Mutating a minibinder against a Maribacter recombinase

The target is a recombinase from Maribacter, or possibly one domain of it: MNQKTLSVLFYLNKSKVNSKGVCPIKCRMTFNKRRKEFSTGEFIGSLEWNAKKQKTYSNTIANQQINLQLEIISVNIKKAYLQLQMLDVAFGVEKYLLNT

The starting design is a minibinder of 77 residues: DMILRILFNTARPVVIQRQVARLAAAGGKPSPSAVERIVRFVDRDFFPEEGEEEEEEDEYAADEALMAELVAESKSQ

Predicted starting complex, target first:
Amino acid sequence: MNQKTLSVLFYLNKSKVNSKGVCPIKCRMTFNKRRKEFSTGEFIGSLEWNAKKQKTYSNTIANQQINLQLEIISVNIKKAYLQLQMLDVAFGVEKYLLNT
Amino acid sequence: DMILRILFNTARPVVIQRQVARLAAAGGKPSPSAVERIVRFVDRDFFPEEGEEEEEEDEYAADEALMAELVAESKSQ
């Protein structure tokens, strides 16, 4: 049951730090031992990134806007996942009723 | 699997809309041609070309250049 958990992770691609010390922020989705990654289109200095909380330090308006965008991405992914879970449950209930 | 594919396609328009909003905030017009260029730029990350090794690229500089170009085109028209 809990082995089918969706994970959404935000991280820096530190292998691509530019000359200004800025890194692209990536998103990784993991489900059922498979993963897909994409660029969020957001960039932040490596010293301004809180890896434990997976967001920027909220010390400037620009950093707060980055955190808002990351939250929007996460919410939309999790909302779609919840809708898929609810559809799967509804289908299972109907199948049960048809077999009794 | 199908679930990750569906979620991946859910994230794509969210990223695109952010870039469109950034263009508008910078004073550019999100014309259909400007939006299409943003979509193609984002899709290079979402659907990278197969068969070639990607060279190191300064993604921040590329994004910055695209936005500046689109803003300049909006003001010259």
């Amino acid at each position: 049951m809990n082995q089918k958990t969706l994970s959404v992770l935000f991280y820096l691609n530190k292998s691509k730090v530019n000359s200004k010390g800025v890194c692209p922020i990536k998103c990784r989705m993991t489900f059922n031992k498979r993963r897909k990654e994409f660029s969020t289109g957001e960039f932040i200095g490596s010293l301004e990134w809180n890896a434990k909380k997976q967001k920027t330090y909220s010390n400037t308006i620009a950093n707060q806007q980055i955190n808002l965008q990351l939250e929007i991405i996460s919410v939309n992914i999790k909302k779609a996942y919840l809708q898929l879970q609810m559809l799967d449950v509804a289908f299972g209930v109907e199948k049960y009723l048809l077999n009794t | 699997d199908m679930i990750l594919r569906i979620l991946f396609n859910t994230a794509r328009p969210v990223v695109i809309q952010r870039q469109v909003a950034r263009l508008a905030a910078a004073g550019g017009k999100p014309s259909p041609s400007a939006v299409e260029r943003i979509v193609r730029f984002v899709d290079r990350d979402f659907f990278p070309e197969e068969g070639e090794e990607e060279e190191e690229e300064d993604e921040y500089a590329a994004d910055e250049a695209l936005m500046a170009e689109l803003v300049a085109e909006s003001k010259s028209q």

The binder's first helix lies across a largely hydrophobic surface formed by the target's strand residues M29, F31 and F38 and helix residues I73, I77, A80, Y81 and L84. Its second helix reaches target F38 and S39, and its third meets target K16, V22, P24 and F43. All structures and effects on binding described here come from a prediction model, not from laboratory measurement. Each candidate is made from the incumbent, the best design so far, and compared with it. Mutated positions always belong to the binder.

The first candidate changes F to L at position 46 and Y to H at position 60. F46 ends the second helix against target F38, while Y60, in the third helix, touches target V22 and F43. For predicted binding, the pair is highly beneficial, and this becomes the incumbent. L46 lies against target S39 and G41 and forms a backbone-to-backbone hydrogen bond with S39, as binder F47 takes over the contact with F38. H60 keeps the tyrosine's partners. A closer fit along the target's strand may explain the gain, but neither mutation can be credited alone.

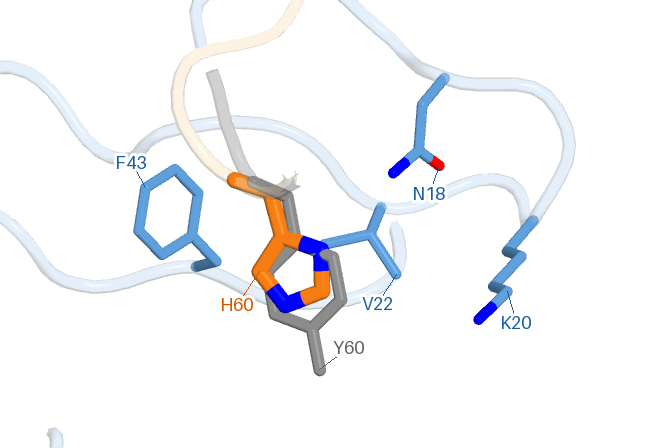
Y to H at position 60 near target N18, K20, V22 and F43, with the old side chain gray, the new one orange and target residues blue. In every panel, a dashed line is a polar contact in that particular model; only those that persist from model to model count as bonds in the text.

Next come P to L at position 48 and E to Y at position 59. P48 is a loop residue with no lasting target contact; E59 touches target P24 and F43 and hydrogen bonds to S39. Versus the incumbent, this candidate is predicted to bind worse. Y59 keeps P24 and F43 but loses the hydrogen bond, and L48 finds no partner. The cost could lie in that bond or in a loop loosened without its proline.

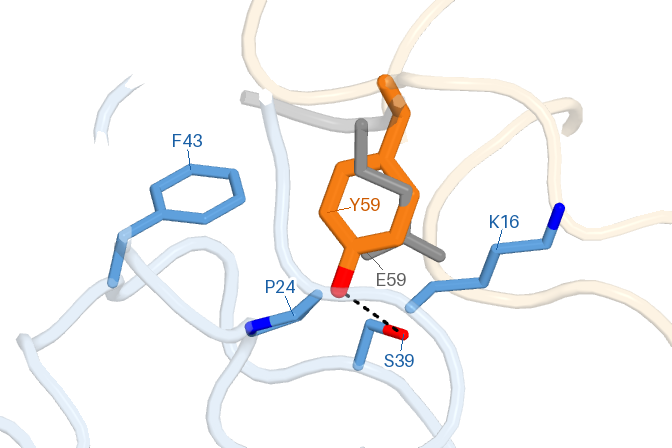
E to Y at position 59, with target K16, P24, S39 and F43.

Another candidate carries I to M at position 3 and E to H at position 56. I3 sits against target F31, Y81 and L84, and E56, in the loop, has a backbone hydrogen bond to target K16. In the model, it performs like the incumbent, which stays. M3 reaches the same hydrophobic residues, so either greasy side chain seems to serve. H56 gives up the bond at no apparent cost.

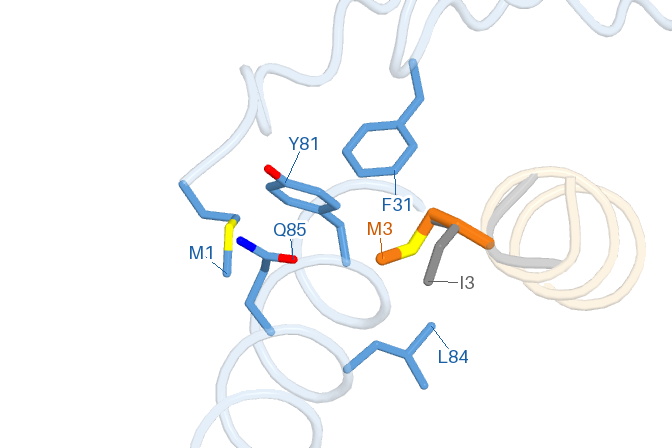
I to M at position 3, with target F31, Y81, L84 and Q85.

Now take R to K at position 22 and E to R at position 57. R22, on the first helix, hydrogen bonds to the backbone of target G41 and forms a salt bridge with target E42, whereas E57 only grazes target K16. Given these mutations, the model expects unaltered binding, so neither is kept. K22 preserves both interactions, as another long, positive side chain might, and R57 remains peripheral.

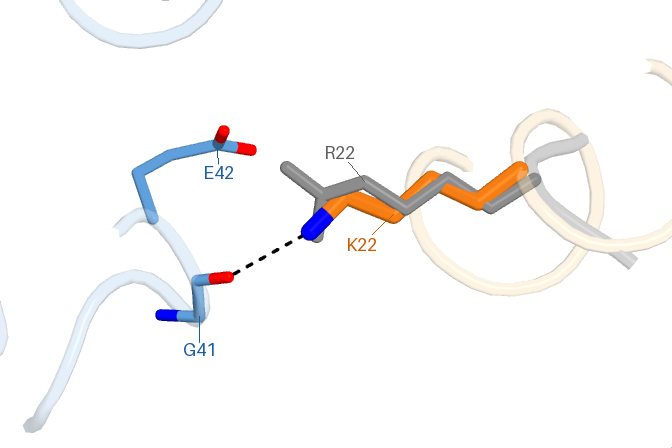
R to K at position 22, with target G41 and E42.

The following candidate has L to F at position 4 and F to W at position 8. L4 nestles among target M29, F31, R34, R35 and K36, and F8 touches target M29, K36 and F38. As far as predicted binding goes, the pair is severely detrimental. F4 keeps the leucine's partners, but W8 retains only F38, and binder L46 loses its hold on target S39. The added bulk probably keeps the helix from seating properly on the strands.

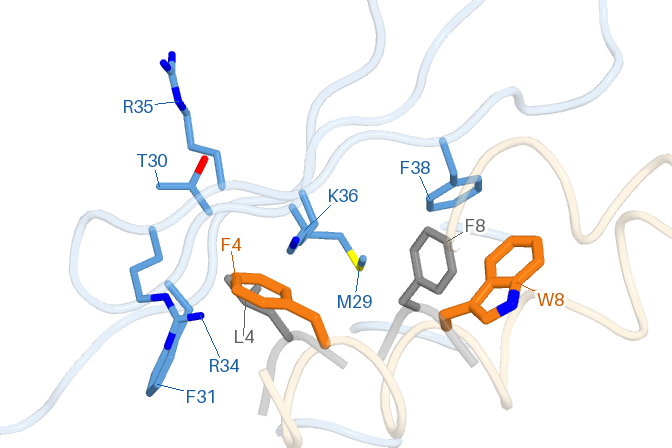
L to F at position 4 and F to W at position 8, with target M29, F31, R34, R35, K36 and F38.

Consider D to N at position 1 and F to I at position 47. D1 forms a salt bridge with target R34, and F47 rests on target F38. This candidate is predicted to bind far worse than the incumbent. Uncharged N1 still touches R34 but cannot form the bridge, I47 has no regular partner, and binder I3 slips away from target Y81 and L84. Losing either the charge pair or the aromatic contact could be responsible.

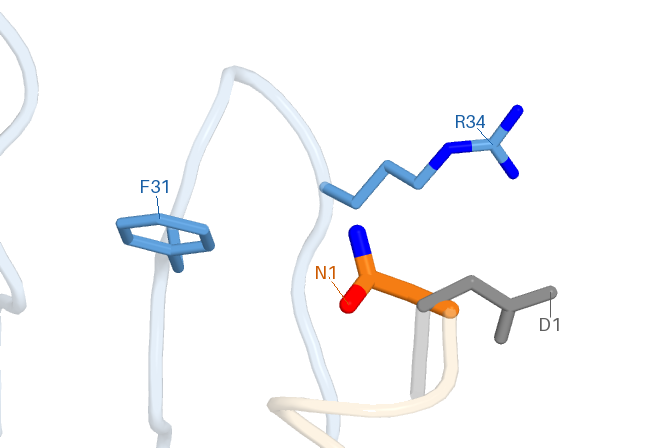
D to N at position 1, with target F31 and R34.

The next mutations are E to D at position 50 and D to L at position 63. E50 brushes target K36 from the loop, and D63, in the third helix, lies against target F43. The modelled binder outperforms the incumbent and replaces it, carrying both mutations forward. The partners are unchanged, so the contacts alone do not explain the gain. Leucine plausibly suits a phenylalanine's nonpolar face better than a charged aspartate does, though D50 may contribute.

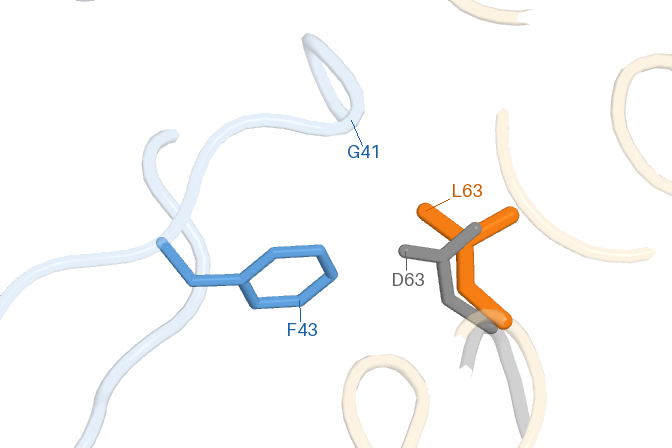
D to L at position 63, with target G41 and F43.

Then come Q to E at position 17 and M to L at position 67, in the first and third helices. Neither original residue engages the target. The model expects binding to be unchanged, and the incumbent stands. The replacements also make no contact, which probably explains the indifference.

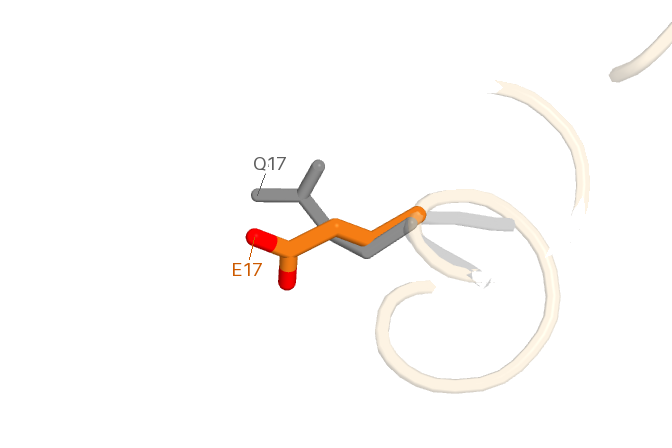
Q to E at position 17, with no target residue close enough to be drawn.

A further candidate has S to E at position 33, in the second helix, and S to G at position 76, near the chain's end. Both serines lie clear of the target. The predicted effect is neutral, and neither mutation is retained. E33 and G76 stay off the interface, where the added charge and flexibility seem to matter little.

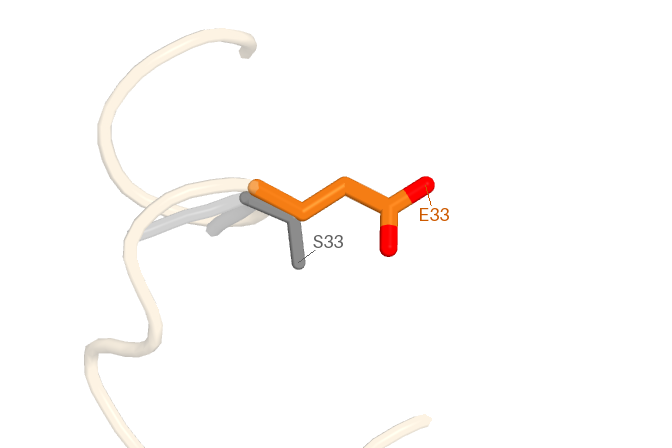
S to E at position 33, with no target residue near enough to show.

Back on the first helix, the mutations are R to Q at position 5 and T to V at position 10. R5 skims target K36, and T10 touches target A80. Against the incumbent, predicted binding is much worse. The binder shifts: V10 meets target N76 and I77, Q5 grazes L84, and binder M2 moves onto F31, Y81 and L84 while binder L4 leaves M29, F31 and R34. Displacing L4 is a likely cost, though either mutation could be the trigger.

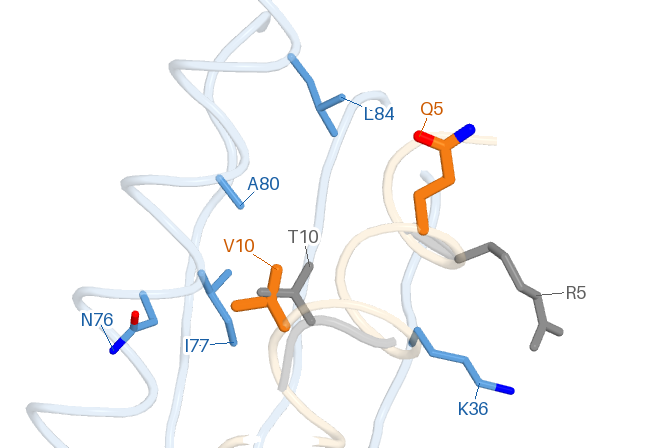
T to V at position 10 and R to Q at position 5, with target K36, N76, I77, A80 and L84.

Next are I to A at position 6 and L to D at position 46. I6 leans on target L84, and L46 lies along target S39, backbone bonded to backbone. In the prediction, this binder falls far below the incumbent. A6 hardly reaches L84, D46 loses S39 and only skims F38, and binder F8 and F47 lose target M29 and F38 respectively. Both mutations remove hydrophobic bulk, which probably loosens the fit.

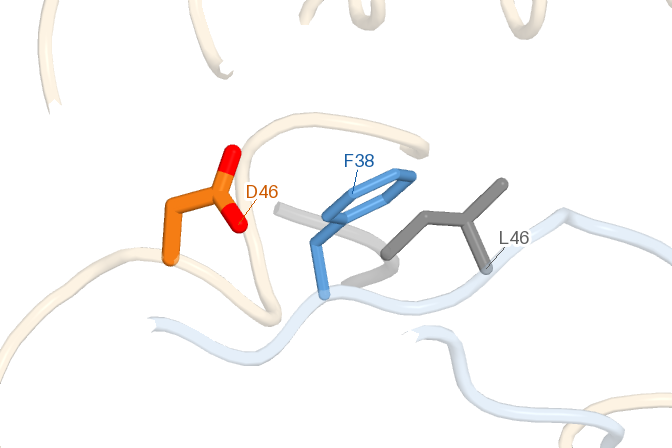
L to D at position 46 beside target F38, with the old binder laid onto the new pose.

In the acidic loop, a candidate combines E to D at position 53 with D to K at position 58. E53 has no consistent partner, and D58 touches target N18. Given this pair, the model expects diminished binding. Neither new residue holds the target, and binder E56 and E59 lose their bonds to target K16, including a salt bridge from E59. A lysine may be unwelcome near the target's own lysines, although the shorter D53 could also reshape the loop.

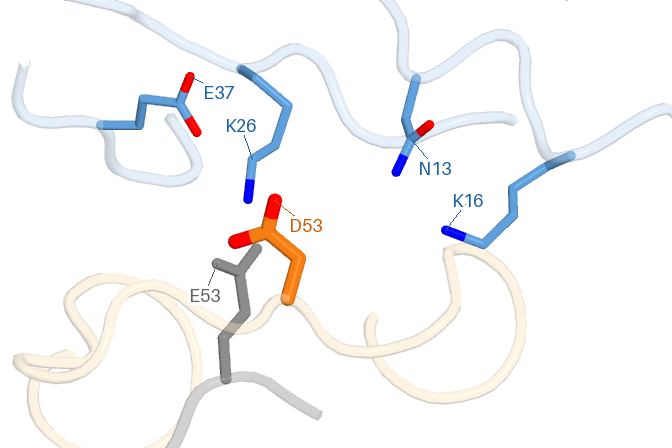
E to D at position 53, with target N13, K16, K26 and E37.

Now come V to L at position 15 and E to V at position 64. V15 touches target T40, and E64 lies at the fringe of target K20. For predicted binding, the combination is strongly detrimental. L15 reaches target F38 and I73 as well as T40, yet binder L7 loses target M29, the bonds to target K16 disappear, and V64 touches nothing. The larger leucine may prop the helix out of place, or valine may weaken the third helix. Extra contacts at one position need not help the whole.

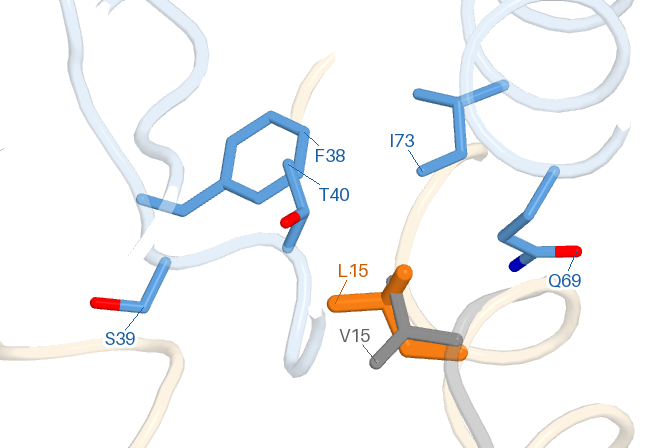
V to L at position 15, with target F38, S39, T40, Q69 and I73.

Another candidate pairs R to D at position 5 with L to S at position 46. R5 is at the edge of target K36, and L46 holds target S39. Predicted binding is far worse than the incumbent's. D5 gains a salt bridge with K36, but S46 lets go of S39, and binder F8 and F47 again lose target M29 and F38. The resemblance to D46 suggests that a small polar residue cannot support this spot. Still, both candidates lacking R5 fare badly, so its removal may share the blame.

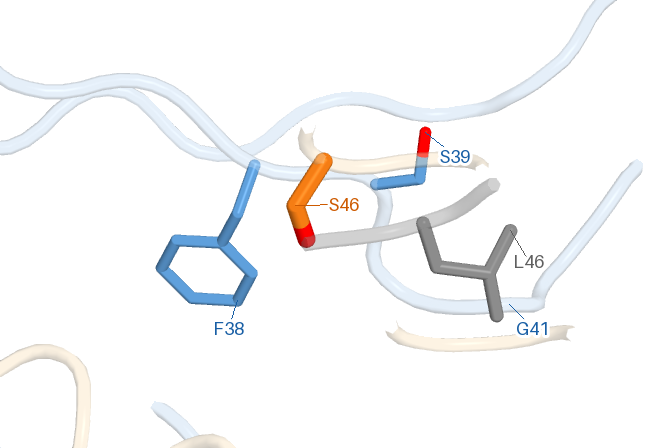
L to S at position 46, with target F38, S39 and G41.

Take E to S at position 56 and E to R at position 59. Both glutamates bond to target K16, and E59 also contacts target P24, F43 and S39. The modelled binder performs like the incumbent, which remains. The K16 bonds vanish and binder L63 leaves F43, but R59 keeps P24, F43 and the hydrogen bond to S39, despite the like charge of nearby target K26. The salt bridge thus looks dispensable. The S39 bond, which Y59 lacked, may matter more.

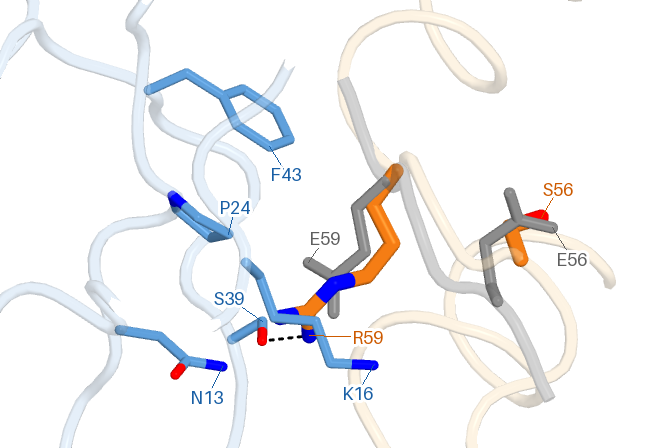
E to R at position 59 and E to S at position 56, with target N13, K16, P24, S39 and F43.

Then consider V to R at position 20 and L to F at position 46. V20 is away from the interface, while L46 hugs target S39. The model expects unaltered binding, and the incumbent is kept. R20 makes no contact. F46 preserves the backbone bond to S39 and adds target G41 and F43, while binder E59, H60 and L63 lose target P24, V22 and F43 respectively. Either large hydrophobic residue appears to work at 46, hinting that H60 had a part in the first candidate's gain.

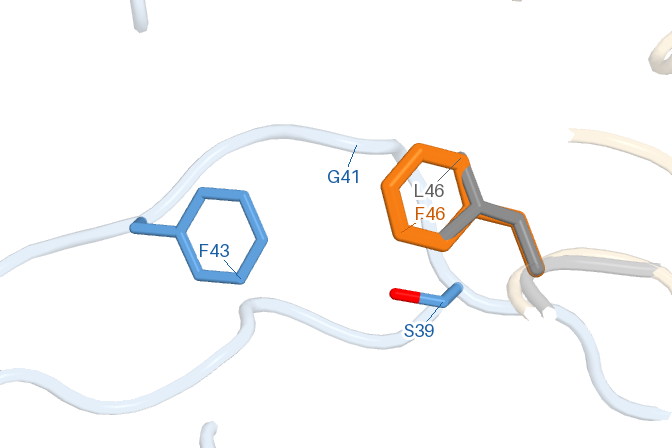
L to F at position 46, with target S39, G41 and F43.

The best design overall carries F to L at position 46, E to D at position 50, Y to H at position 60 and D to L at position 63. It is predicted to bind far better than the start, with a confidently modelled interface: DMILRILFNTARPVVIQRQVARLAAAGGKPSPSAVERIVRFVDRDLFPEDGEEEEEEDEHAALEALMAELVAESKSQ

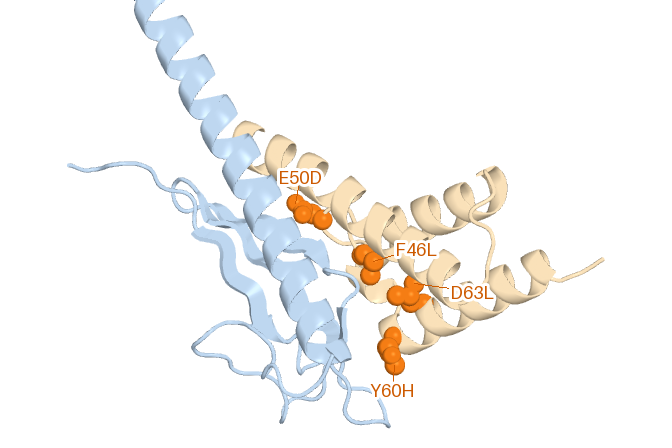
The whole final complex, with the target pale blue, the binder pale orange and the side chains that differ from the start as orange spheres.

For this target, the predictions favor a snug, mostly hydrophobic first helix. Binder I3, L4, I6, L7, F8, A11, V14 and V15 cover the surface from target M29, F31 and F38 across to I73, I77, Y81 and L84. Methionine also serves at position 3. At the rim, they favor keeping D1 beside target R34, and R18 with arginine or lysine at 22 beside target E42. Along the strand, they favor leucine or phenylalanine at 46, bonded through its backbone to target S39, and an aromatic residue at 47 against target F38. Around target F43, the favored set is H60, L63 and a long residue at 59 that can hydrogen bond to S39.

Because the mutations came in pairs, the warnings are inferences. The predictions argue against extra bulk at 4, 8 and 15, trimming I6, small polar residues at 46, lysine at 58, and disturbing R5 or T10. Positions 17, 20, 33, 67 and 76 lie off the interface and tolerate the mutations tried, with no predicted gain.